An arginine in a loop of the bacterial toxin co-regulated pilus biosynthesis protein Q C-terminal domain-containing protein marked the site addressed by this antibody Fv, along with a nearby glutamate and a hydrophobic patch. All structures were computed rather than measured, and each change in binding reflects how a structure prediction model judged that variant's interface.

Target sequence: MMRCAAGILVAAALSCPASAEESPIDFVSGPLAGAAARNAKHEEAQASEGSGVVRTDTATFEAGGLFAFVDWSRLPGGYHWRSTDRIGSLTTWLQRALKATGYTVVRGDRTTVNSYLTQYRIISLTGSGDRCGVFDMQRTNHLIQGAVCVPNGGEVPLLAVLQGLSIDNVIGP

Starting Fv: VH: QVQLVQSGAEVKKPGSSVKVSCKASGYTFKFSDMHWVRQAPGQGLEWIGYIFPLFDNAEYNQNFKDKATITADESTNTAYMELSSLRSEDTAFYFCARLEITSSYWGQGTTVTVSS VL: DIQLTQSPSSLSASVGDRVTMSCKSSQSRGGSRRSKRRLAWYQQKPGKAPKLLIYWASKRQSGVPSRFSGSGSGTDFTLTISSLQPEDIATYYCHQNKNPPTFGGGTKLEIK

This is the structural model for those sequences.
């Protein structure tokens, strides 16, 4: 995993150039409405199967004790993400990013949020008891992934947060 | 209740450094930004930077990238700001703050005086 | 980075007057909905830490008197005090929380 696309936490400290551009990821309603996008990065990588350039934007958000991480990856128009189950690898990545020794799955479901097919899990992190909603949302050439975390067993308002997610011409209430 | 308690006033010579602390209580330290703001005598508010303690990730105002270093210690719920290579122009009142969307919480401020 | 320009830099008015002050953002109009959600007004009285008055450009914080109101969108924002009171002596700052966050230069309000 050598490419600058490591805008995921693991490679964020490497020497890859980070974008100084304003993040396209925003929240217009719900618990994170008005939160500033922080740690914003933009990356581009050539897709290995010749589908052109994959563009990825990532950012973090906080408000009222909630923490969120959002990754928006898109293929060129006319291409589609494969329908694959990515929630397991996302959960493993989150566990490592939060330095947890393990987790338990509290629940999981599939739904639709603002026309995006949405798979999610609520997990409880071993040790801290922090809870996170891990999510994977897709529609056509767009993939939106991430997590929403609250401390020490708190209720994760995942769907309320995701309903407020806005990216111009991509997703929104 | 949220409280931010800062370390006491400092008098420093030019060329030295100073480290100001901000001890937080009443909220979950690791999930919230801690900002630092400067106010020189008779002047306006100037944002220095913030840290997100969970990832130990700091962002800075361009004018302070070579002046300030912001860190956090989750085990003590304390944020720190170190100012290096102090000059008389660094004489100011320094605040730590949580700048929430619908609320704000400020420390009492720390005076740093740089004089020969 | 977004620069916030406040005007006037100082202002003197009588008790009971309607007072307005301006905050102009350097960012283009393309993000007008987002700019509202990120724009706040702070009041700082002498010797005190700043206090949040208005968030989301127009929403009053709990405990803020109804004589204070905020308006605007895009790049132009206004704070209004409908009937100035003696306790409103302060410096007023606009603030935006888009990364990096910035403060305006302030408007110092005095009473004649």
């Amino acid at each position: 995993m050598m490419r600058c696309a490591a805008g995921i936490l693991v490679a964020a400290a490497l020497s890859c150039p980070a974008s100084a551009e304003e993040s396209p990821i925003d929240f217009v309603s719900g618990p994170l409405a008005g939160a500033a996008a922080r740690n914003a990065k933009h990356e581009e990588a050539q897709a290995s199967e010749g589908s052109g350039v994959v563009r990825t934007d990532t950012a973090t958000f906080e408000a009222g004790g909630l923490f969120a991480f959002v990754d928006w990856s898109r293929l060129p128009g006319g291409y589609h993400w494969r329908s694959t189950d990515r929630i397991g690898s996302l959960t493993t990545w989150l566990q490592r990013a939060l330095k947890a020794t393990g987790y338990t799955v509290v629940r999981g479901d599939r739904t639709t949020v603002n026309s995006y097919l949405t798979q999610y899990r609520i997990i409880s992190l071993t040790g801290s008891g922090d809870r996170c909603g891990v999510f994977d949302m897709q529609r056509t050439n767009h993939l939106i992934q991430g997590a929403v975390c609250v401390p020490n067993g708190g209720e994760v308002p995942l769907l309320a947060v995701l309903q407020g997610l806005s990216i111009d011409n991509v997703i929104g209430p | 209740q949220v409280q931010l308690v800062q370390s006491g006033a400092e008098v420093k010579k030019p060329g030295s450094s100073v480290k100001v602390s901000c001890k937080a209580s009443g909220y979950t330290f690791k999930f919230s930004d801690m900002h630092w703001v400067r106010q020189a005598p008779g002047q306006g508010l100037e944002w220095i930077g913030y840290i997100f303690p969970l990832f130990d990730n700091a962002e800075y105002n361009q004018n302070f990238k070579d002046k300030a270093t912001i860190t956090a210690d989750e085990s003590t719920n304390t944020a720190y700001m170190e100012l290096s290579s102090l000059r008389s122009e660094d004489t100011a009142f320094y605040f730590c703050a949580r700048l929430e969307i619908t609320s704000s919480y400020w420390g009492q401020g720390t005076t740093v005086t740089v004089s020969s | 980075d977004i620069q916030l320009t406040q005007s006037p830099s100082s202002l003197s008015a009588s008790v009971g007057d309607r007072v307005t002050m301006s905050c102009k953002s350097s960012q283009s109009r393309g993000g007008s909905r987002r700019s509202k959600r990120r724009l706040a007004w702070y009041q700082q009285k002498p010797g005190k830490a700043p206090k949040l008055l208005i968030y989301w450009a127009s929403k009053r914080q709990s405990g803020v008197p109804s004589r204070f109101s905020g308006s605007g969108s895009g790049t132009d924002f206004t704070l209004t005090i409908s009937s100035l009171q003696p306790e409103d002596i302060a410096t007023y700052y606009c603030h935006q929380n888009k990364n990096p966050p910035t403060f305006g230069g302030g408007t110092k309000l005095e009473i004649k």

Residues were numbered sequentially along each chain, without an antibody numbering scheme. Initially, heavy Asp33 paired with that arginine, target Arg38, while heavy CDR1 and CDR2 covered target Phe67 and Leu98. Basic light-chain residues faced target Glu22 and Asp26. Each round mutated the best design so far, termed the parent.

The first round introduced heavy Leu54→Tyr/Phe55→Tyr and light Asn99→Ser. Both heavy residues had rested on target Leu98, Phe55 also on Phe67, while the asparagine grazed target residues 36 to 38. Predicted binding was much weaker. The model could not place the variant reliably, leaving no contacts to explain the loss.

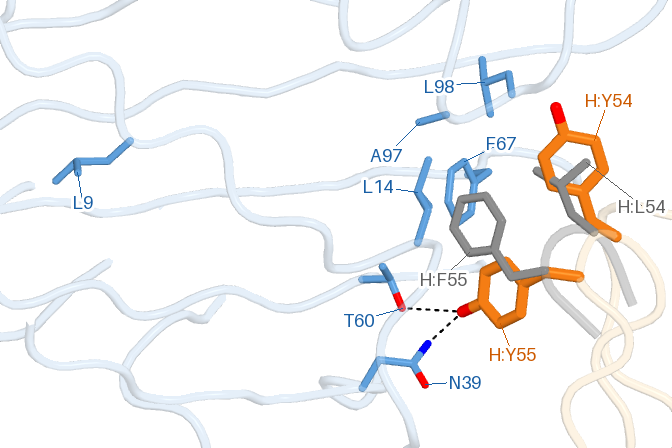
Heavy Leu54→Tyr/Phe55→Tyr near target Phe67 and Leu98, with old side chains gray, new ones orange and target residues blue. Only one of the repeated predictions is pictured each time, with dashes for its possible hydrogen bonds; the text follows the consensus of the predictions, so the two can differ.

Round two changed the same hydrophobic pair and a glutamate that skimmed target Asn39, through heavy Leu54→Phe/Phe55→Gln/Glu59→Tyr. The model found this variant far less likely to bind. Its placement was again uncertain, and no single mutation could be blamed.

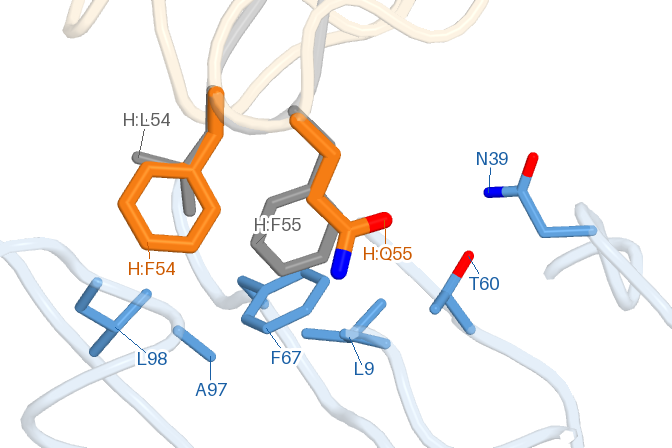
Heavy Leu54→Phe/Phe55→Gln, overlaid on the parent's pose, near target Phe67 and Leu98.

Heavy Phe52→Leu, in round three, replaced a ring that lay against target Phe67. Predicted binding became much stronger, and the variant became the parent. The Fv shifted, with leucine contacting target Asn39, Thr60 and Phe67, and the backbone of heavy Asp33 bonding to target Glu62, although salt bridges to target Arg38 and Asp130 were lost. A smaller hydrophobic side chain probably allowed a better fit.

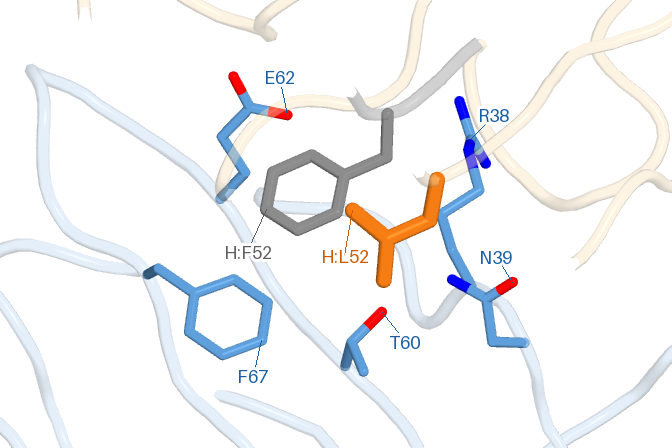
Heavy Phe52→Leu among target Asn39, Thr60 and Phe67.

Round four combined heavy Asp33→Thr with light Asn99→Arg. The aspartate had touched target Arg38 and sat near the like charge of Glu62; the asparagine had only marginal contacts. Modelled binding strengthened, and both mutations were kept. Threonine retained the backbone bond to target Glu62 and added a side-chain hydrogen bond, while light Arg99 bonded to target Glu22 and the backbones of Glu21 and Ala40. Relief of repulsion, the new bonds or both may have helped.

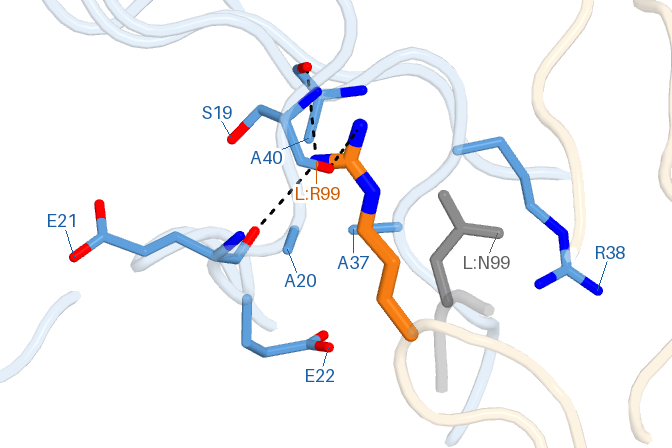
Light Asn99→Arg beside target Glu21, Glu22 and Ala40.

In round five, heavy Thr33→Asn/Leu99→Asp accompanied light Arg37→Trp. The threonine had held target Glu62, the leucine had brushed target Arg38, and the arginine had lain along target Val28, Ala33 and Gly34. Predicted binding fell sharply. Heavy Asp99 formed a salt bridge with target Arg38, but the pose moved, the asparagine lost Glu62 and the tryptophan found no stable partner. One new ion pair apparently could not offset the disruption.

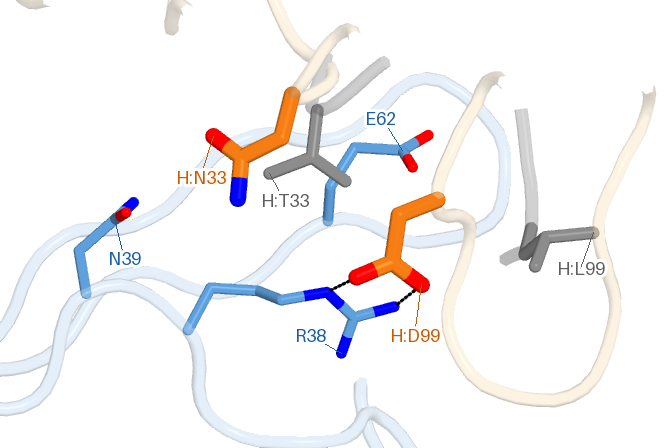
Heavy Thr33→Asn/Leu99→Asp near target Arg38, Asn39 and Glu62.

Round six tested heavy Leu52→Asn, where leucine met target Asn39, Thr60 and Phe67. By the model, binding was far less likely. Asparagine made only glancing contacts. Since the two side chains are similar in size, this suggested that the position needed hydrophobicity as well as modest bulk.

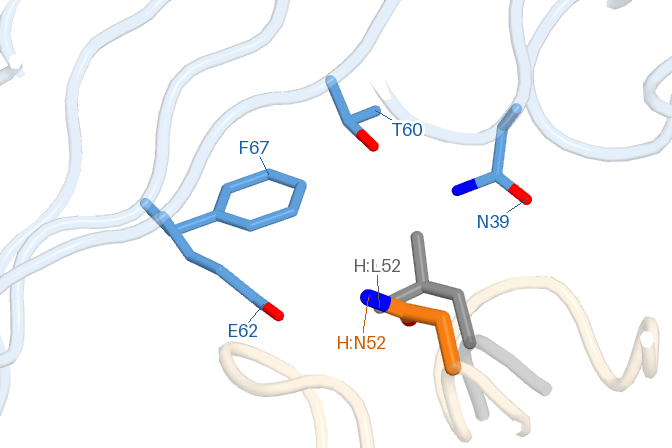
Heavy Leu52→Asn facing target Asn39, Thr60 and Phe67.

Heavy Asn57→Asp/Ile101→Thr and light Arg38→His followed in round seven. The old residues had, respectively, bonded to target Asn39, covered Gly34 and Ala35, and paired with Asp26. The variant was predicted to bind more strongly and became the parent. Aspartate held target Asn39 and gained a salt bridge to Lys41, while threonine bonded to the backbone of target Gly34. These polar contacts plausibly outweighed the salt bridge that histidine gave up, though no mutation was tested alone.

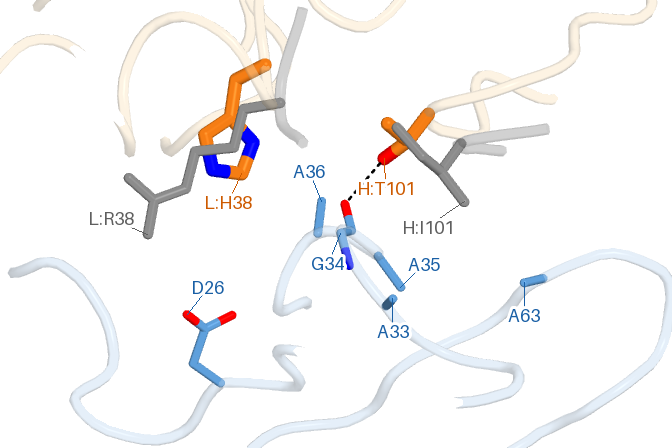
Heavy Ile101→Thr and light Arg38→His near target Asp26, Gly34 and Ala35.

Round eight made heavy Lys30→Tyr/Ala58→Arg and light Pro101→Ser. The lysine had paired with target Asp130, whereas the other two scarcely reached target Asn39 and Arg38. Much weaker binding was predicted. Tyrosine offered Asp130 only a hydrogen bond, the arginine and serine made no lasting contact, and heavy Asp57 lost target Lys41. Weakened charge pairing may have contributed.

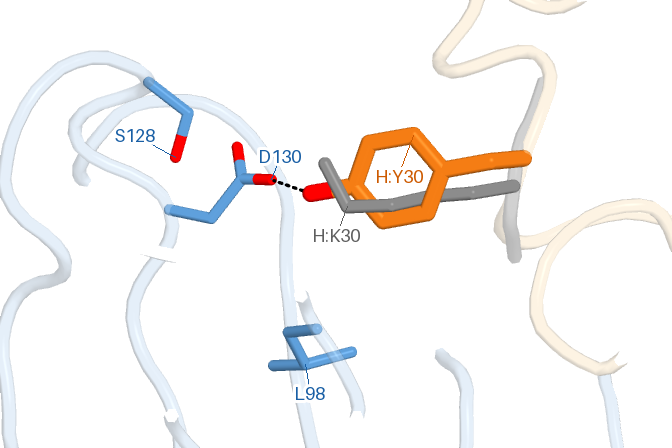
Heavy Lys30→Tyr beside target Leu98 and Asp130.

In round nine, heavy Phe31→Tyr/Thr33→Pro/Asp57→Asn altered a ring lying on target Phe67, Asp130 and Cys149, along with the partners of target Glu62 and Lys41. Predicted binding weakened. Tyrosine kept the ring's contacts and bonded to Asp130, but proline lost the hydrogen bonds to Glu62 and asparagine lost the Lys41 salt bridge. Those losses were the likelier cause, as proline has neither a hydroxyl nor a backbone NH and asparagine carries no charge.

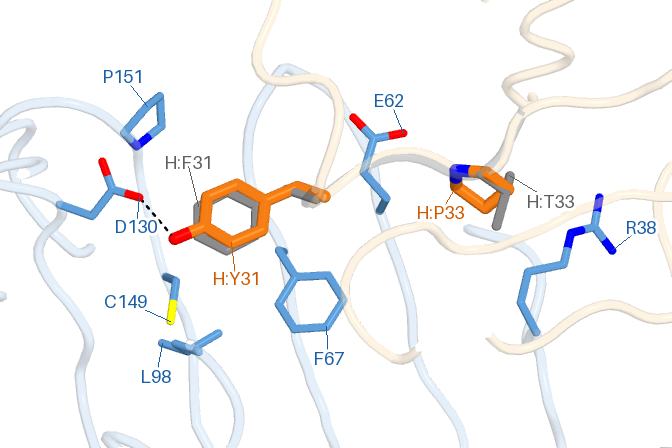
Heavy Phe31→Tyr/Thr33→Pro near target Glu62, Phe67 and Asp130.

Round ten introduced heavy Phe55→Val/Glu100→Lys. The phenylalanine had touched target Thr60; the glutamate had lain against target Glu62 and Ala63 and bonded to the backbone of Gly64. The model rated binding far less likely. Valine only grazed target Ala97, and lysine kept just the Glu62 contact. Lost packing and hydrogen bonding seemingly outweighed any gain from reversing the charge.

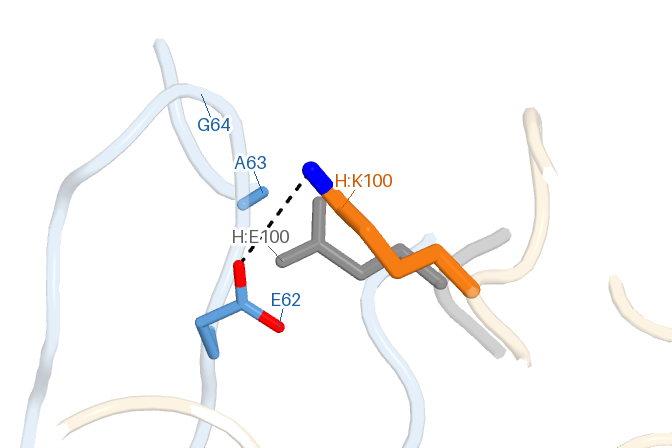
Heavy Glu100→Lys beside target Glu62, Ala63 and Gly64.

Round eleven changed that glutamate alone, with heavy Glu100→Phe. Binding was predicted to be weaker. The ring touched target Glu62 but lost Ala63 and the bond to Gly64, suggesting that these contacts were worth more than the cost of neighbouring negative charges.

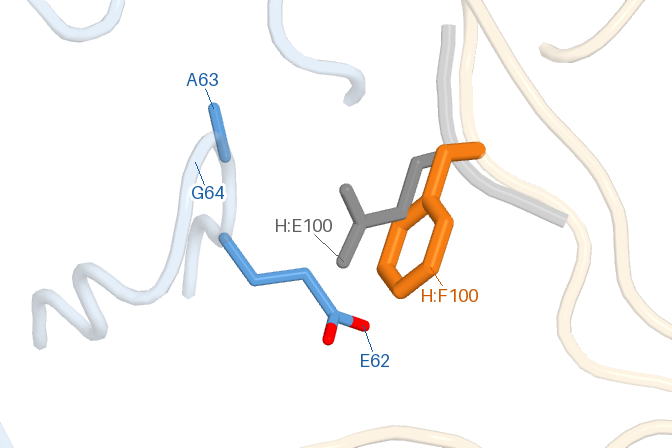
Heavy Glu100→Phe beside target Glu62, Ala63 and Gly64.

Light Gly30→Ser/Ser32→Gly/Arg99→Tyr made up round twelve. Only the arginine had engaged the target consistently, at Ala20, Glu21, Glu22 and Ala40. Predicted binding was essentially unchanged, and the parent was retained. Tyrosine kept only the Ala20 contact, while light Ser30 bonded to target Glu22. Either that bond compensated or the arginine's bonds mattered little.

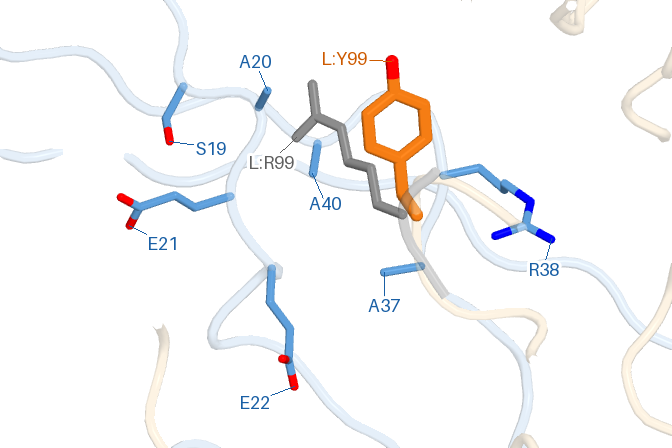
Light Arg99→Tyr near target Ala20, Glu21, Glu22 and Ala40.

Round thirteen paired the same light Arg99→Tyr with heavy Phe31→Tyr, at the ring contacting target Phe67, Asp130 and Cys149. The model found the variant about as likely to bind as the parent, which stayed. Heavy Tyr31 added contact with target Pro151 and a bond to Asp130, while light Tyr99 again lost the arginine's bonds. Both positions appeared to tolerate tyrosine.

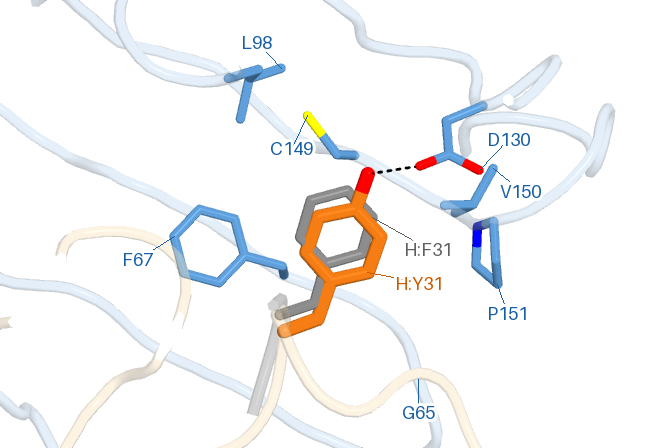
Heavy Phe31→Tyr among target Phe67, Asp130, Cys149 and Pro151.

In round fourteen, heavy Thr28→Leu/Leu99→Ile replaced a residue touching target Pro151 and one whose backbone bonded to target Arg38. Modelled binding was weaker. Both contacts survived, so they did not explain the result, although heavy Phe31 lost target Asp130 and heavy Glu100 lost target Ala63.

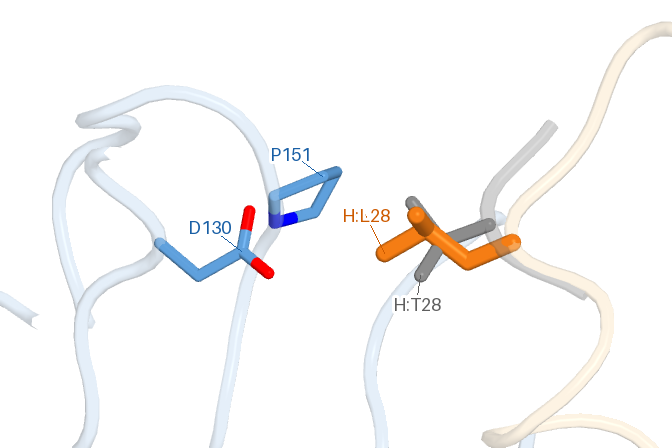
Heavy Thr28→Leu near target Asp130 and Pro151.

The best design was therefore that of round seven, carrying heavy Asp33→Thr/Phe52→Leu/Asn57→Asp/Ile101→Thr and light Arg38→His/Asn99→Arg. Its interface was modelled with confidence, and its predicted binding was much stronger than that of the starting Fv.

Final Fv: VH: QVQLVQSGAEVKKPGSSVKVSCKASGYTFKFSTMHWVRQAPGQGLEWIGYILPLFDDAEYNQNFKDKATITADESTNTAYMELSSLRSEDTAFYFCARLETTSSYWGQGTTVTVSS VL: DIQLTQSPSSLSASVGDRVTMSCKSSQSRGGSRRSKRHLAWYQQKPGKAPKLLIYWASKRQSGVPSRFSGSGSGTDFTLTISSLQPEDIATYYCHQNKRPPTFGGGTKLEIK

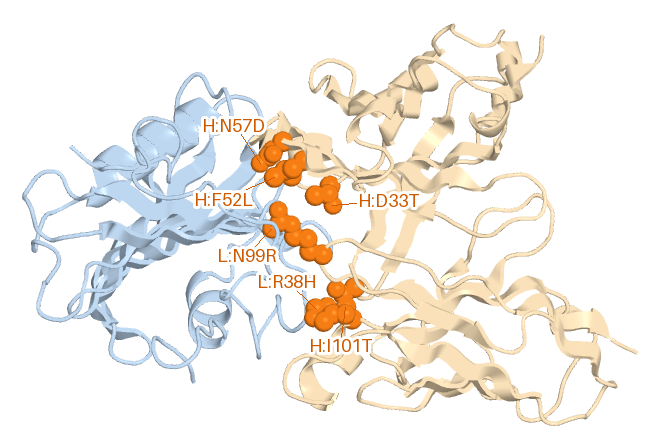
The final complex, with the target pale blue, the Fv pale orange and side chains that differ from the start as orange spheres.

The predictions most clearly favored a compact hydrophobic residue at heavy 52, against target Thr60 and Phe67, where leucine far outperformed both phenylalanine and asparagine. They also favored glutamate at heavy 100, reaching the backbone of target Gly64 despite the nearby acid. Combined mutations supported, less directly, threonine at heavy 33 for target Glu62, aspartate at heavy 57 for target Asn39 and Lys41, threonine at heavy 101 for target Gly34, and lysine at heavy 30 for target Asp130. Heavy 31 appeared to accept phenylalanine or tyrosine, and light 99 arginine or tyrosine. The changes to avoid, on these predictions, were replacing heavy Leu54 and Phe55 together with bulkier or more polar residues, giving up the hydrogen bonds to target Glu62, and trading established contacts for a seemingly better-matched charge.